The target is the C-terminal domain of ribosomal protein L7/L12 from Tistrella.

Target sequence: MPMIPHHDATTRGLICPTCGWSVVSTALPAVLTDDRPWRLFAAGFPTTDRDRLKALAEVRGSNLVEAAKLVRAMGTGPDTLVFEGRASELVQRMARLRAAGITVATDPGFPHDTPAALAAARRVRVAL

Starting antibody Fv, numbered sequentially along each chain: VH: EVQLQESGPSLVKPSQTLSLTCSVTGVDISDFRLNWIRKFPGNKFEYMGYIGVDDSPKYNPSLKSRISFTRDTSKNQFYLKLNSVTTEDTATYYCAIGSFPIWGAGTTVTVSS VL: DVVMTQSPVSLPVSLGDQASISCRSSQSLVDSNGNNLLHWFLQKPGQSPKLLIYKVSNRASGVPDRFSGSGSGTDFTFKISRVEAEDLGVYFCFQTLPDLRTFGGGTKLEIK

Predicted structure:
């Protein structure tokens, strides 16, 4: 009796409809299991831009004074390191900076730069 | 405020290795591209290259065989070594951070026998 | 390499005069975002270089509005509307395309 597919929002599996045996496979999105240290770079902006300063301070875990000091040393291209961490953390910080209008980059290129990866990362923070 | 200070010998003999240190205060160097630049007699600047945030150096091709950059983020310092110096390496040496860089004060190095 | 050609080499002025310095590049300095990556700095004797103008026309923090820059592509100009004694020194253009940076030969601003 062949196993048939079964899936919901977070779980995929196979079930044998005749014998009742099931195999449940939880395929976590790759963004949740990629623990390598990814690097996020940002471009500078005017220190008078309080919305961008707040976003930078939040991403760095610093106060506005420390964020302003960093911005004074930042170049116009996205070549100043502002965050390093696992993929699920970086995708959220990248979204936060972009929402404030800050130009960002990764090096090497970040494979989880998708709306689906961001959504998955946001759901997990409650569980962890 | 951000401050950079170069240190090292003021006189080096030909064929020796020049070693310079850049000490930085006010920012964490691990966040920045770290540059070395020199100015020859006669006001001619030469960009020597940088070490990136990933600890990967990029050198001016004219110096590539003789030069190396390193950094020590725990001391907030970065370093220049230039091998096999000649009198043509006599210059004022500057360290700098960032892409429109913030410059150090400079240190003058004379290569003479 | 991107060659930066600055003129004049020496610019004698009287205090209060207007000063104008030219910088030309061997290649376009426009990046993929449309920015012209040409900048100006001043070095006074015994001092570190000081950034004055970045990306052609933007004054750095604390730089008086008598300093200005213009141009695009390969042809750029730096101006001082009224020269003051503290403006004396050597002015340099430089470019920051991604690979390696190169500098103009400098213009010495000095009293007649």
């Amino acid at each position: 009796m062949p196993m048939i597919p079964h899936h919901d929002a977070t779980t995929r599996g196979l079930i044998c409809p005749t014998c009742g045996w099931s195999v449940v496979s939880t395929a976590l999105p790759a963004v949740l299991t990629d623990d390598r240290p990814w690097r996020l770079f940002a471009a500078g902006f005017p220190t008078t831009d309080r919305d961008r300063l707040k976003a930078l301070a939040e991403v760095r875990g610093s106060n506005l004074v420390e964020a302003a000091k960093l911005v004074r040393a930042m170049g116009t291209g996205p070549d100043t390191l502002v965050f390093e961490g696992r993929a699920s953390e970086l995708v959220q910080r990248m979204a936060r900076l972009r929402a404030a209008g800050i130009t960002v980059a990764t090096d090497p290129g970040f494979p989880h730069d998708t709306p689906a990866a961001l959504a998955a990362a946001r759901r997990v923070r409650v569980a962890l | 405020e951000v401050q950079l200070q170069e240190s090292g010998p003021s006189l080096v003999k030909p064929s020796q290795t020049l070693s310079l240190t850049c000490s930085v205060t006010g920012v964490d160097i691990s966040d920045f591209r770290l540059n070395w630049i020199r100015k020859f007699p006669g006001n001619k600047f030469e960009y020597m290259g940088y070490i990136g945030v990933d600890d990967s150096p990029k050198y001016n091709p004219s110096l590539k065989s003789r030069i190396s950059f390193t950094r020590d983020t725990s001391k907030n310092q970065f370093y220049l070594k230039l091998n096999s110096v000649t009198t043509e390496d006599t210059a004022t040496y500057y360290c700098a951070i960032g892409s429109f860089p913030i410059w150090g004060a400079g240190t003058t190095v004379t290569v003479s026998s | 390499d991107v060659v930066m050609t600055q003129s004049p080499v020496s610019l004698p002025v009287s205090l209060g005069d207007q000063a104008s310095i030219s910088c030309r590049s061997s290649q376009s300095l426009v990046d993929s975002n449309g920015n012209n990556l040409l900048h100006w700095f001043l070095q006074k004797p015994g001092q570190s270089p000081k950034l004055l103008i970045y990306k052609v026309s933007n004054r750095a923090s604390g730089v008086p509005d008598r300093f200005s820059g213009s141009g695009s592509g390969t042809d750029f100009t730096f101006k001082i509307s009224r020269v003051e004694a503290e403006d004396l020194g050597v002015y340099f253009c430089f470019q920051t395309l991604p690979d390696l940076r190169t500098f103009g030969g400098g213009t010495k601003l000095e009293i007649k």

All structures and effects on binding are computed estimates, and none has been tested by experiment.

The binder is altered by changing heavy Phe100 to His in CDR-H3, and its predicted grip on the target tightens. The phenyl ring lies against target Gly75 and Thr76, in a loop. Histidine stays against Thr76 and adds a hydrogen bond to it, which suggests that a ring with polar atoms suits this loop better than a purely hydrophobic one. The variant becomes the incumbent, the best design so far and the basis for further changes.

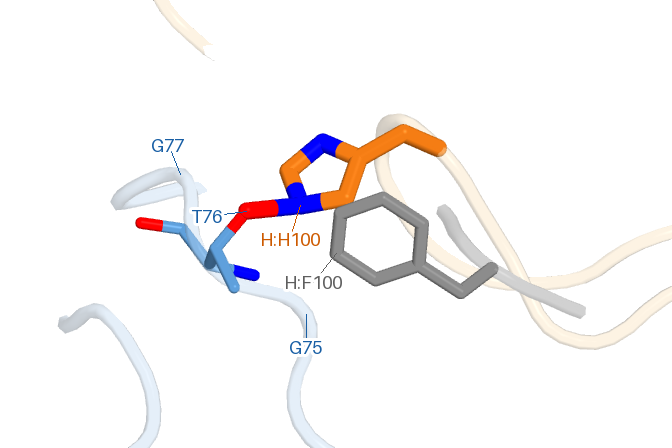
Heavy Phe100 to His, with the old side chain in gray, the new one in orange, and target Gly75, Thr76 and Gly77 in blue. Each close-up shows one of several predicted models, with close polar atoms joined by dashes; the text counts only contacts that most of the models share.

The heavy Ser99 to Gln variant shows far poorer predicted binding than the incumbent. This CDR-H3 serine rests against target Asp79 and hydrogen bonds to it through both backbone and side chain. With glutamine, the binder cannot be placed reliably on the target, perhaps because the longer side chain does not fit such a close polar contact. Ser99 stays.

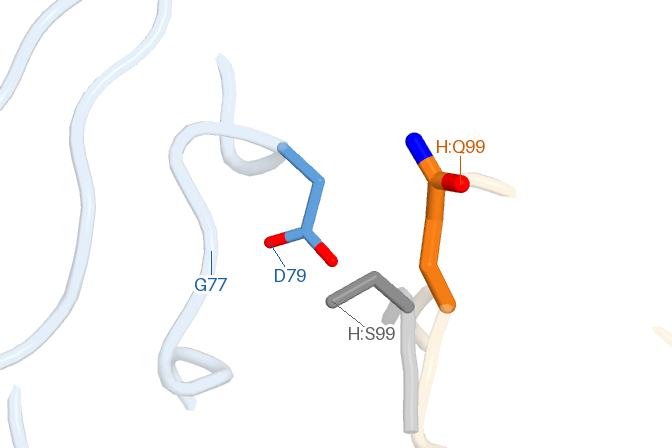
Heavy Ser99 to Gln, shown with target Gly77 and Asp79.

Changing heavy Gly98 to Leu leaves the modeled hold on the target far looser than the incumbent's. The glycine, also in CDR-H3, only grazes target Asp79, and the leucine variant has no dependable bound arrangement. A branched side chain may crowd the interface or disturb the shape of the binder's loop. The change is dropped.

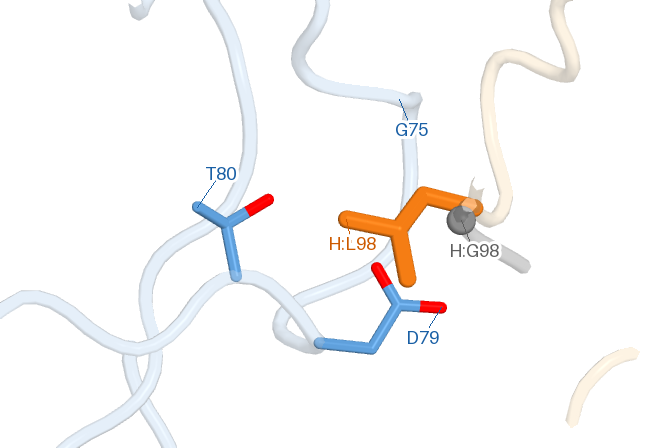
Heavy Gly98 to Leu, shown with target Gly75, Asp79 and Thr80.

The same position is altered by changing heavy Gly98 to Tyr, and the predicted grip loosens. Glycine's faint contact with target Asp79 again gives way to a complex too uncertain to interpret. Bulk is a plausible cause, but the larger tyrosine costs less than leucine does, so size alone cannot be the explanation. The incumbent stands.

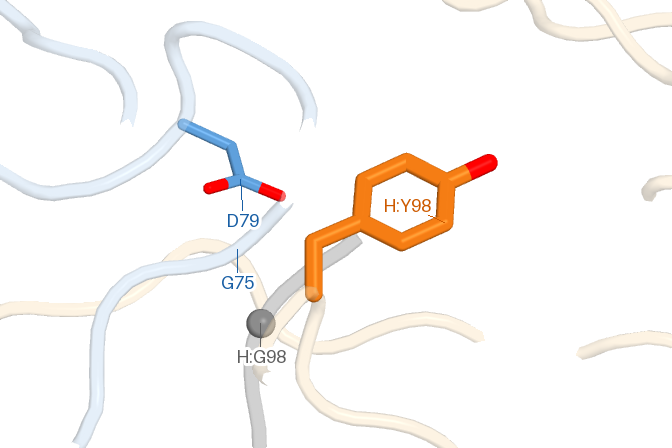
Heavy Gly98 to Tyr, shown with target Gly75 and Asp79.

The heavy Asp31 to Tyr variant shows better predicted binding. In CDR-H1, the aspartate forms a salt bridge with target Arg60 and a backbone-to-backbone hydrogen bond with target Leu81. Tyrosine gives up the salt bridge, keeps the backbone bond and lays its ring against target Leu70 and Leu81. Covering these leucines appears to be worth more than the charge pair, which has to compete with water. This variant is the new incumbent.

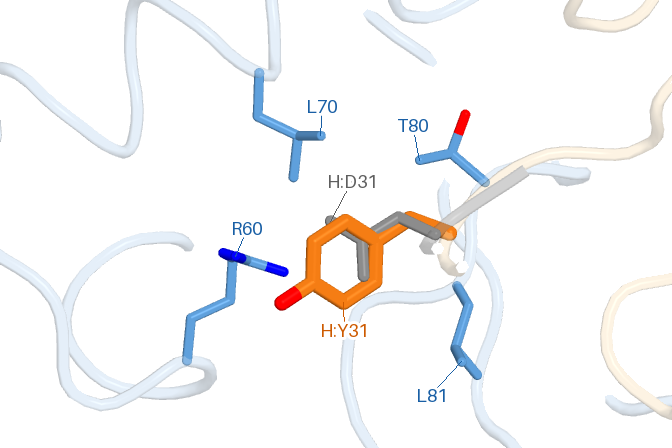
Heavy Asp31 to Tyr, shown with target Arg60, Leu70, Thr80 and Leu81.

Changing heavy Phe32 to Gly leaves the computed hold much looser. This CDR-H1 phenylalanine sits against target Leu70, Ala73 and Thr80, spanning helix and strand. Without it, no credible binding position emerges. Loss of the ring's hydrophobic contacts is the likely cause, and the extra backbone freedom of glycine may add to the cost. Phe32 is retained.

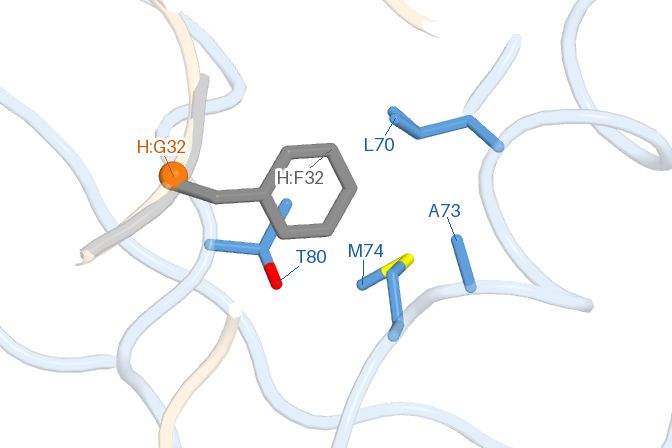
Heavy Phe32 to Gly, overlaid on the earlier design's pose, with target Leu70, Ala73, Met74 and Thr80.

The binder is altered by changing heavy Ser30 to Leu, and its expected grip stays about as it was. Serine at this CDR-H1 position only brushes target Leu81, and leucine does no more. Added hydrophobic surface presumably earns little when it is not buried against the target. The incumbent keeps Ser30.

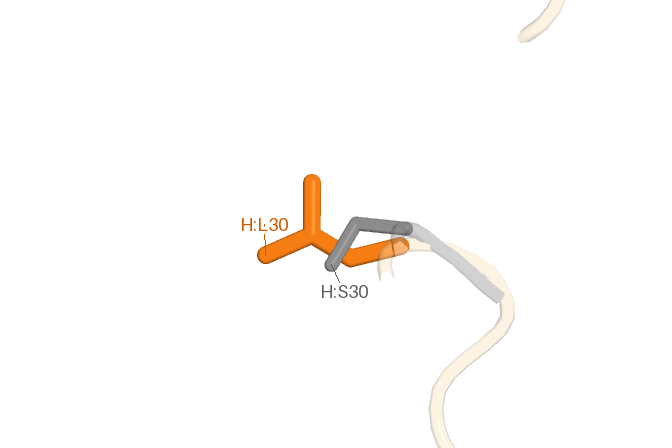
Heavy Ser30 to Leu, with no target residue near enough to be drawn.

The heavy Ser99 to Asn variant shows much poorer modeled binding. Serine's backbone and side chain both hydrogen bond to target Asp79, whereas the asparagine variant finds no well-defined place on the target. Asparagine is polar and shorter than glutamine, yet its amide may still be too large or differently angled for a site that suits a hydroxyl. The change is discarded.

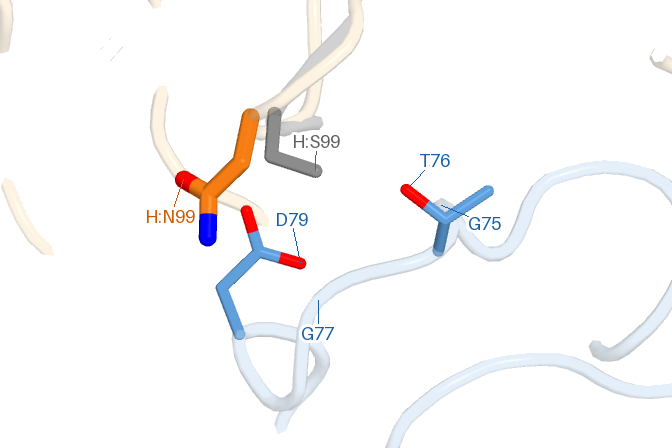
Heavy Ser99 to Asn, overlaid on the earlier design's pose, with target Gly75, Thr76, Gly77 and Asp79.

Changing heavy Ser99 to Tyr leaves the predicted hold far looser. The incumbent's hydrogen bonds to target Asp79 give way to an uncertain complex. Tyrosine has a hydroxyl too, but carries it at the far end of a large ring. Taken with glutamine and asparagine, this suggests that the polar group needs to sit close to the backbone. Ser99 remains.

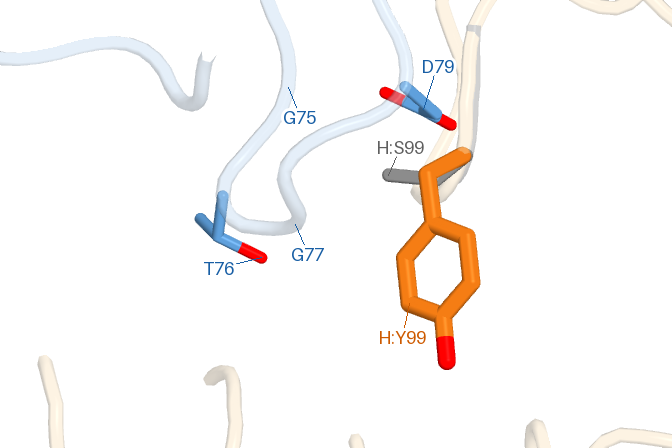
Heavy Ser99 to Tyr, overlaid on the earlier design's pose, with target Gly75, Thr76, Gly77 and Asp79.

The binder is altered by changing heavy His100 to Leu, which loosens its computed grip sharply. In the current incumbent, histidine lies against target Gly75 and Thr76, though without its earlier hydrogen bond. The leucine variant cannot be positioned with any certainty. Since phenylalanine also lies against this loop, a flat ring may fit here in a way that a branched aliphatic group does not. His100 is kept.

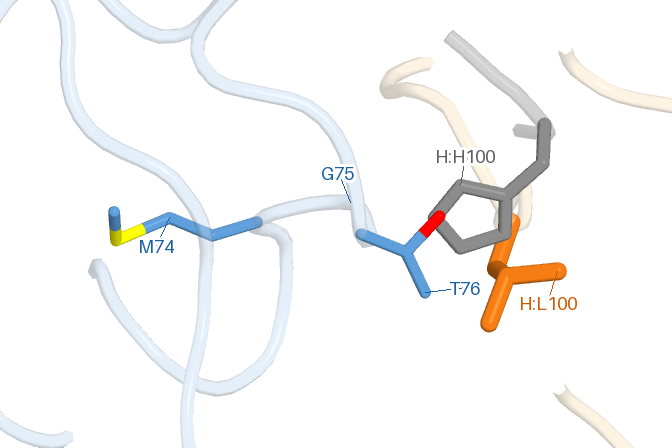
Heavy His100 to Leu, shown with target Met74, Gly75 and Thr76.

The heavy Val53 to Ile variant shows far poorer predicted binding. From CDR-H2, valine nestles against the target's strand residues Phe41 and Leu81. Isoleucine is similarly hydrophobic and only a carbon larger, yet it yields no trustworthy complex. The fit may be very snug, but the contacts do not explain so large a loss. Val53 stays.

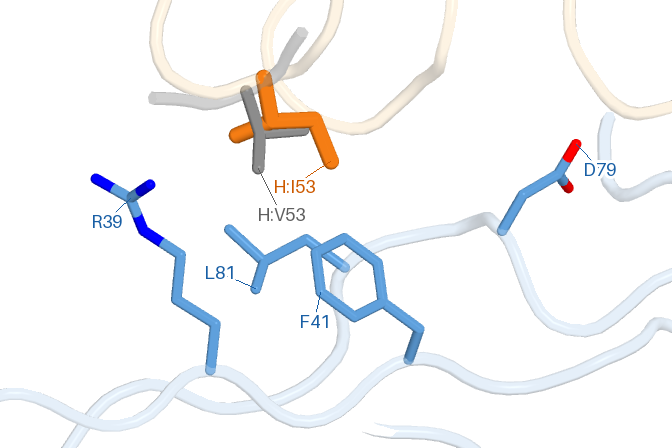
Heavy Val53 to Ile, shown with target Arg39, Phe41, Asp79 and Leu81.

Changing heavy Tyr31 to Glu leaves the modeled hold much looser than the incumbent's. The ring that covers target Leu70 and Leu81 is removed, and the binder's placement becomes unclear. A carboxylate is probably a poor partner for the leucines. Aspartate at this position can pair with target Arg60, but nothing shows that the longer glutamate recovers that salt bridge. Tyr31 is retained.

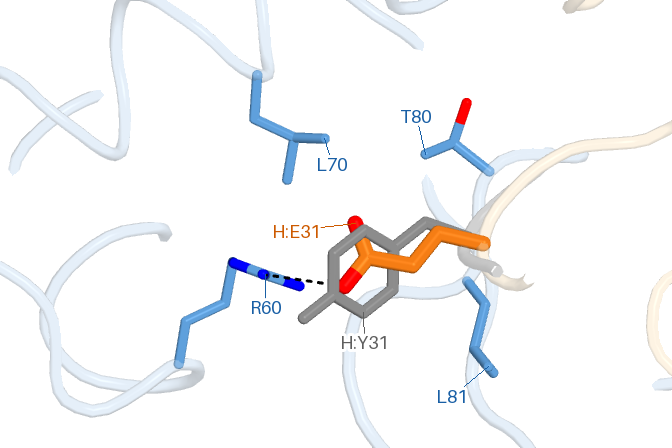
Heavy Tyr31 to Glu, shown with target Arg60, Leu70, Thr80 and Leu81.

The binder is altered by changing heavy Gly98 to Ser, and its predicted grip tightens. Where glycine merely skims target Asp79, serine hydrogen bonds to the backbone of target Ala73. In light of the leucine and tyrosine variants, the position seems to have room for a small side chain and to reward one that can satisfy a polar backbone group. The variant becomes the incumbent, carrying Ser98 along with Tyr31 and His100.

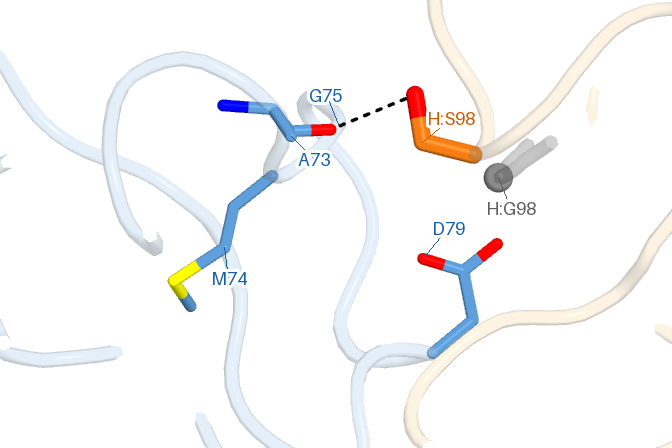
Heavy Gly98 to Ser, shown with target Ala73, Met74, Gly75 and Asp79.

The heavy Asp54 to Ser variant shows essentially unchanged predicted binding. In CDR-H2, aspartate and serine alike make only glancing contact with target Arg39. The aspartate forms no salt bridge with that arginine, which may be why removing its charge matters so little. The change is not carried forward.

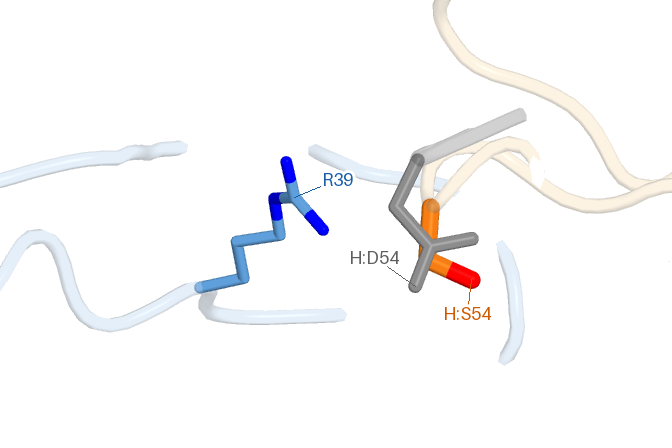
Heavy Asp54 to Ser, shown with target Arg39.

Changing heavy Ile102 to Phe leaves the expected hold looser. This CDR-H3 isoleucine rests on target Ala73. Phenylalanine reaches both Arg72 and Ala73 of the target, and heavy Ser98 gains a hydrogen bond to the backbone of target Gly75. The contacts therefore do not explain the loss, and a wider set of them need not mean a better fit. Ile102 stays.

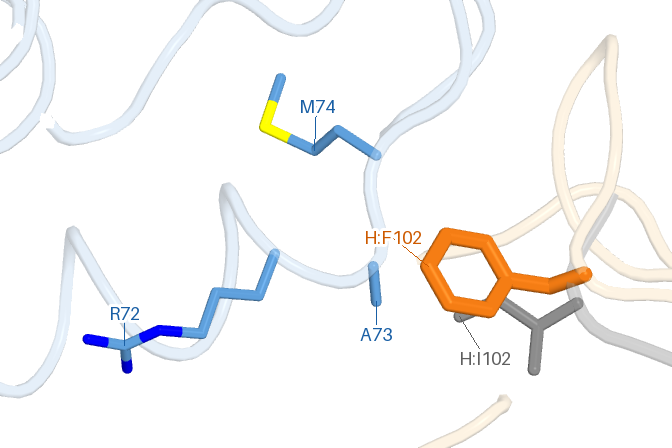
Heavy Ile102 to Phe, shown with target Arg72, Ala73 and Met74.

The binder is altered by changing heavy Val27 to Ala, and its modeled grip is kept much as it was. The CDR-H1 valine leans on target Ala73, while the shorter alanine scarcely reaches it, so this contact appears to contribute little. The incumbent keeps Val27.

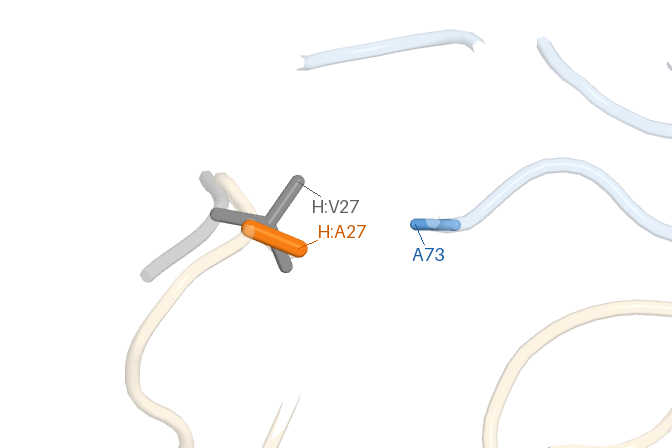
Heavy Val27 to Ala, shown with target Ala73.

The best design overall combines heavy Asp31 to Tyr, Gly98 to Ser and Phe100 to His with an unchanged light chain. Its predicted binding is far better than that of the starting design, although confidence in the modeled interface is only moderate.

Final sequence: VH: EVQLQESGPSLVKPSQTLSLTCSVTGVDISYFRLNWIRKFPGNKFEYMGYIGVDDSPKYNPSLKSRISFTRDTSKNQFYLKLNSVTTEDTATYYCAISSHPIWGAGTTVTVSS VL: DVVMTQSPVSLPVSLGDQASISCRSSQSLVDSNGNNLLHWFLQKPGQSPKLLIYKVSNRASGVPDRFSGSGSGTDFTFKISRVEAEDLGVYFCFQTLPDLRTFGGGTKLEIK

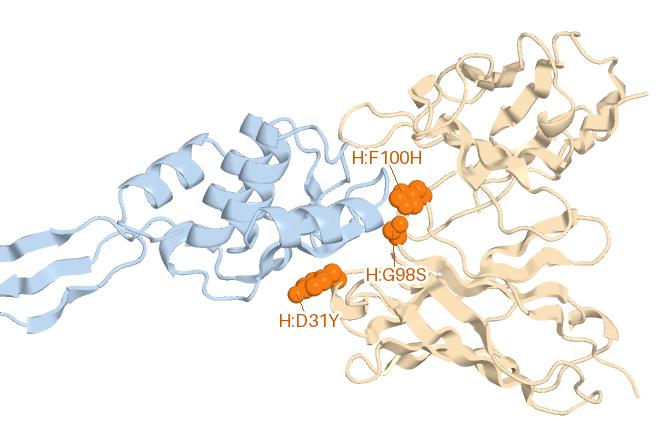
The whole final complex, with the target in pale blue, the binder in pale orange and the side chains that differ from the start as orange spheres.

The predictions favor a binder that covers the target's hydrophobic helix and strand residues with closely fitting side chains. Aromatic rings suit heavy positions 31 and 32, where tyrosine covers target Leu70 and Leu81 while keeping a backbone hydrogen bond to Leu81, and phenylalanine meets target Leu70, Ala73 and Thr80. Aliphatic residues suit heavy positions 53 and 102, with valine against target Phe41 and Leu81 and isoleucine against target Ala73.

Around the target's loop, the predictions favor small hydrogen-bonding side chains and a polar ring. Heavy Ser98 bonds to the backbone of target Ala73. Heavy Ser99, paired with target Asp79 in earlier models, bonds to the backbone of target Thr76 and Gly77 in the final one. Heavy His100 lies against target Gly75 and Thr76. Light Tyr54 and Lys55 also touch Thr76, though no variant tests their importance.

The changes to avoid, by these predictions, are bulky residues at heavy 98 or 99, enlargement of heavy Val53 or Ile102, and loss of the ring at heavy 31, 32 or 100. The changes tried at heavy 27, 30 and 54 make little difference to predicted binding.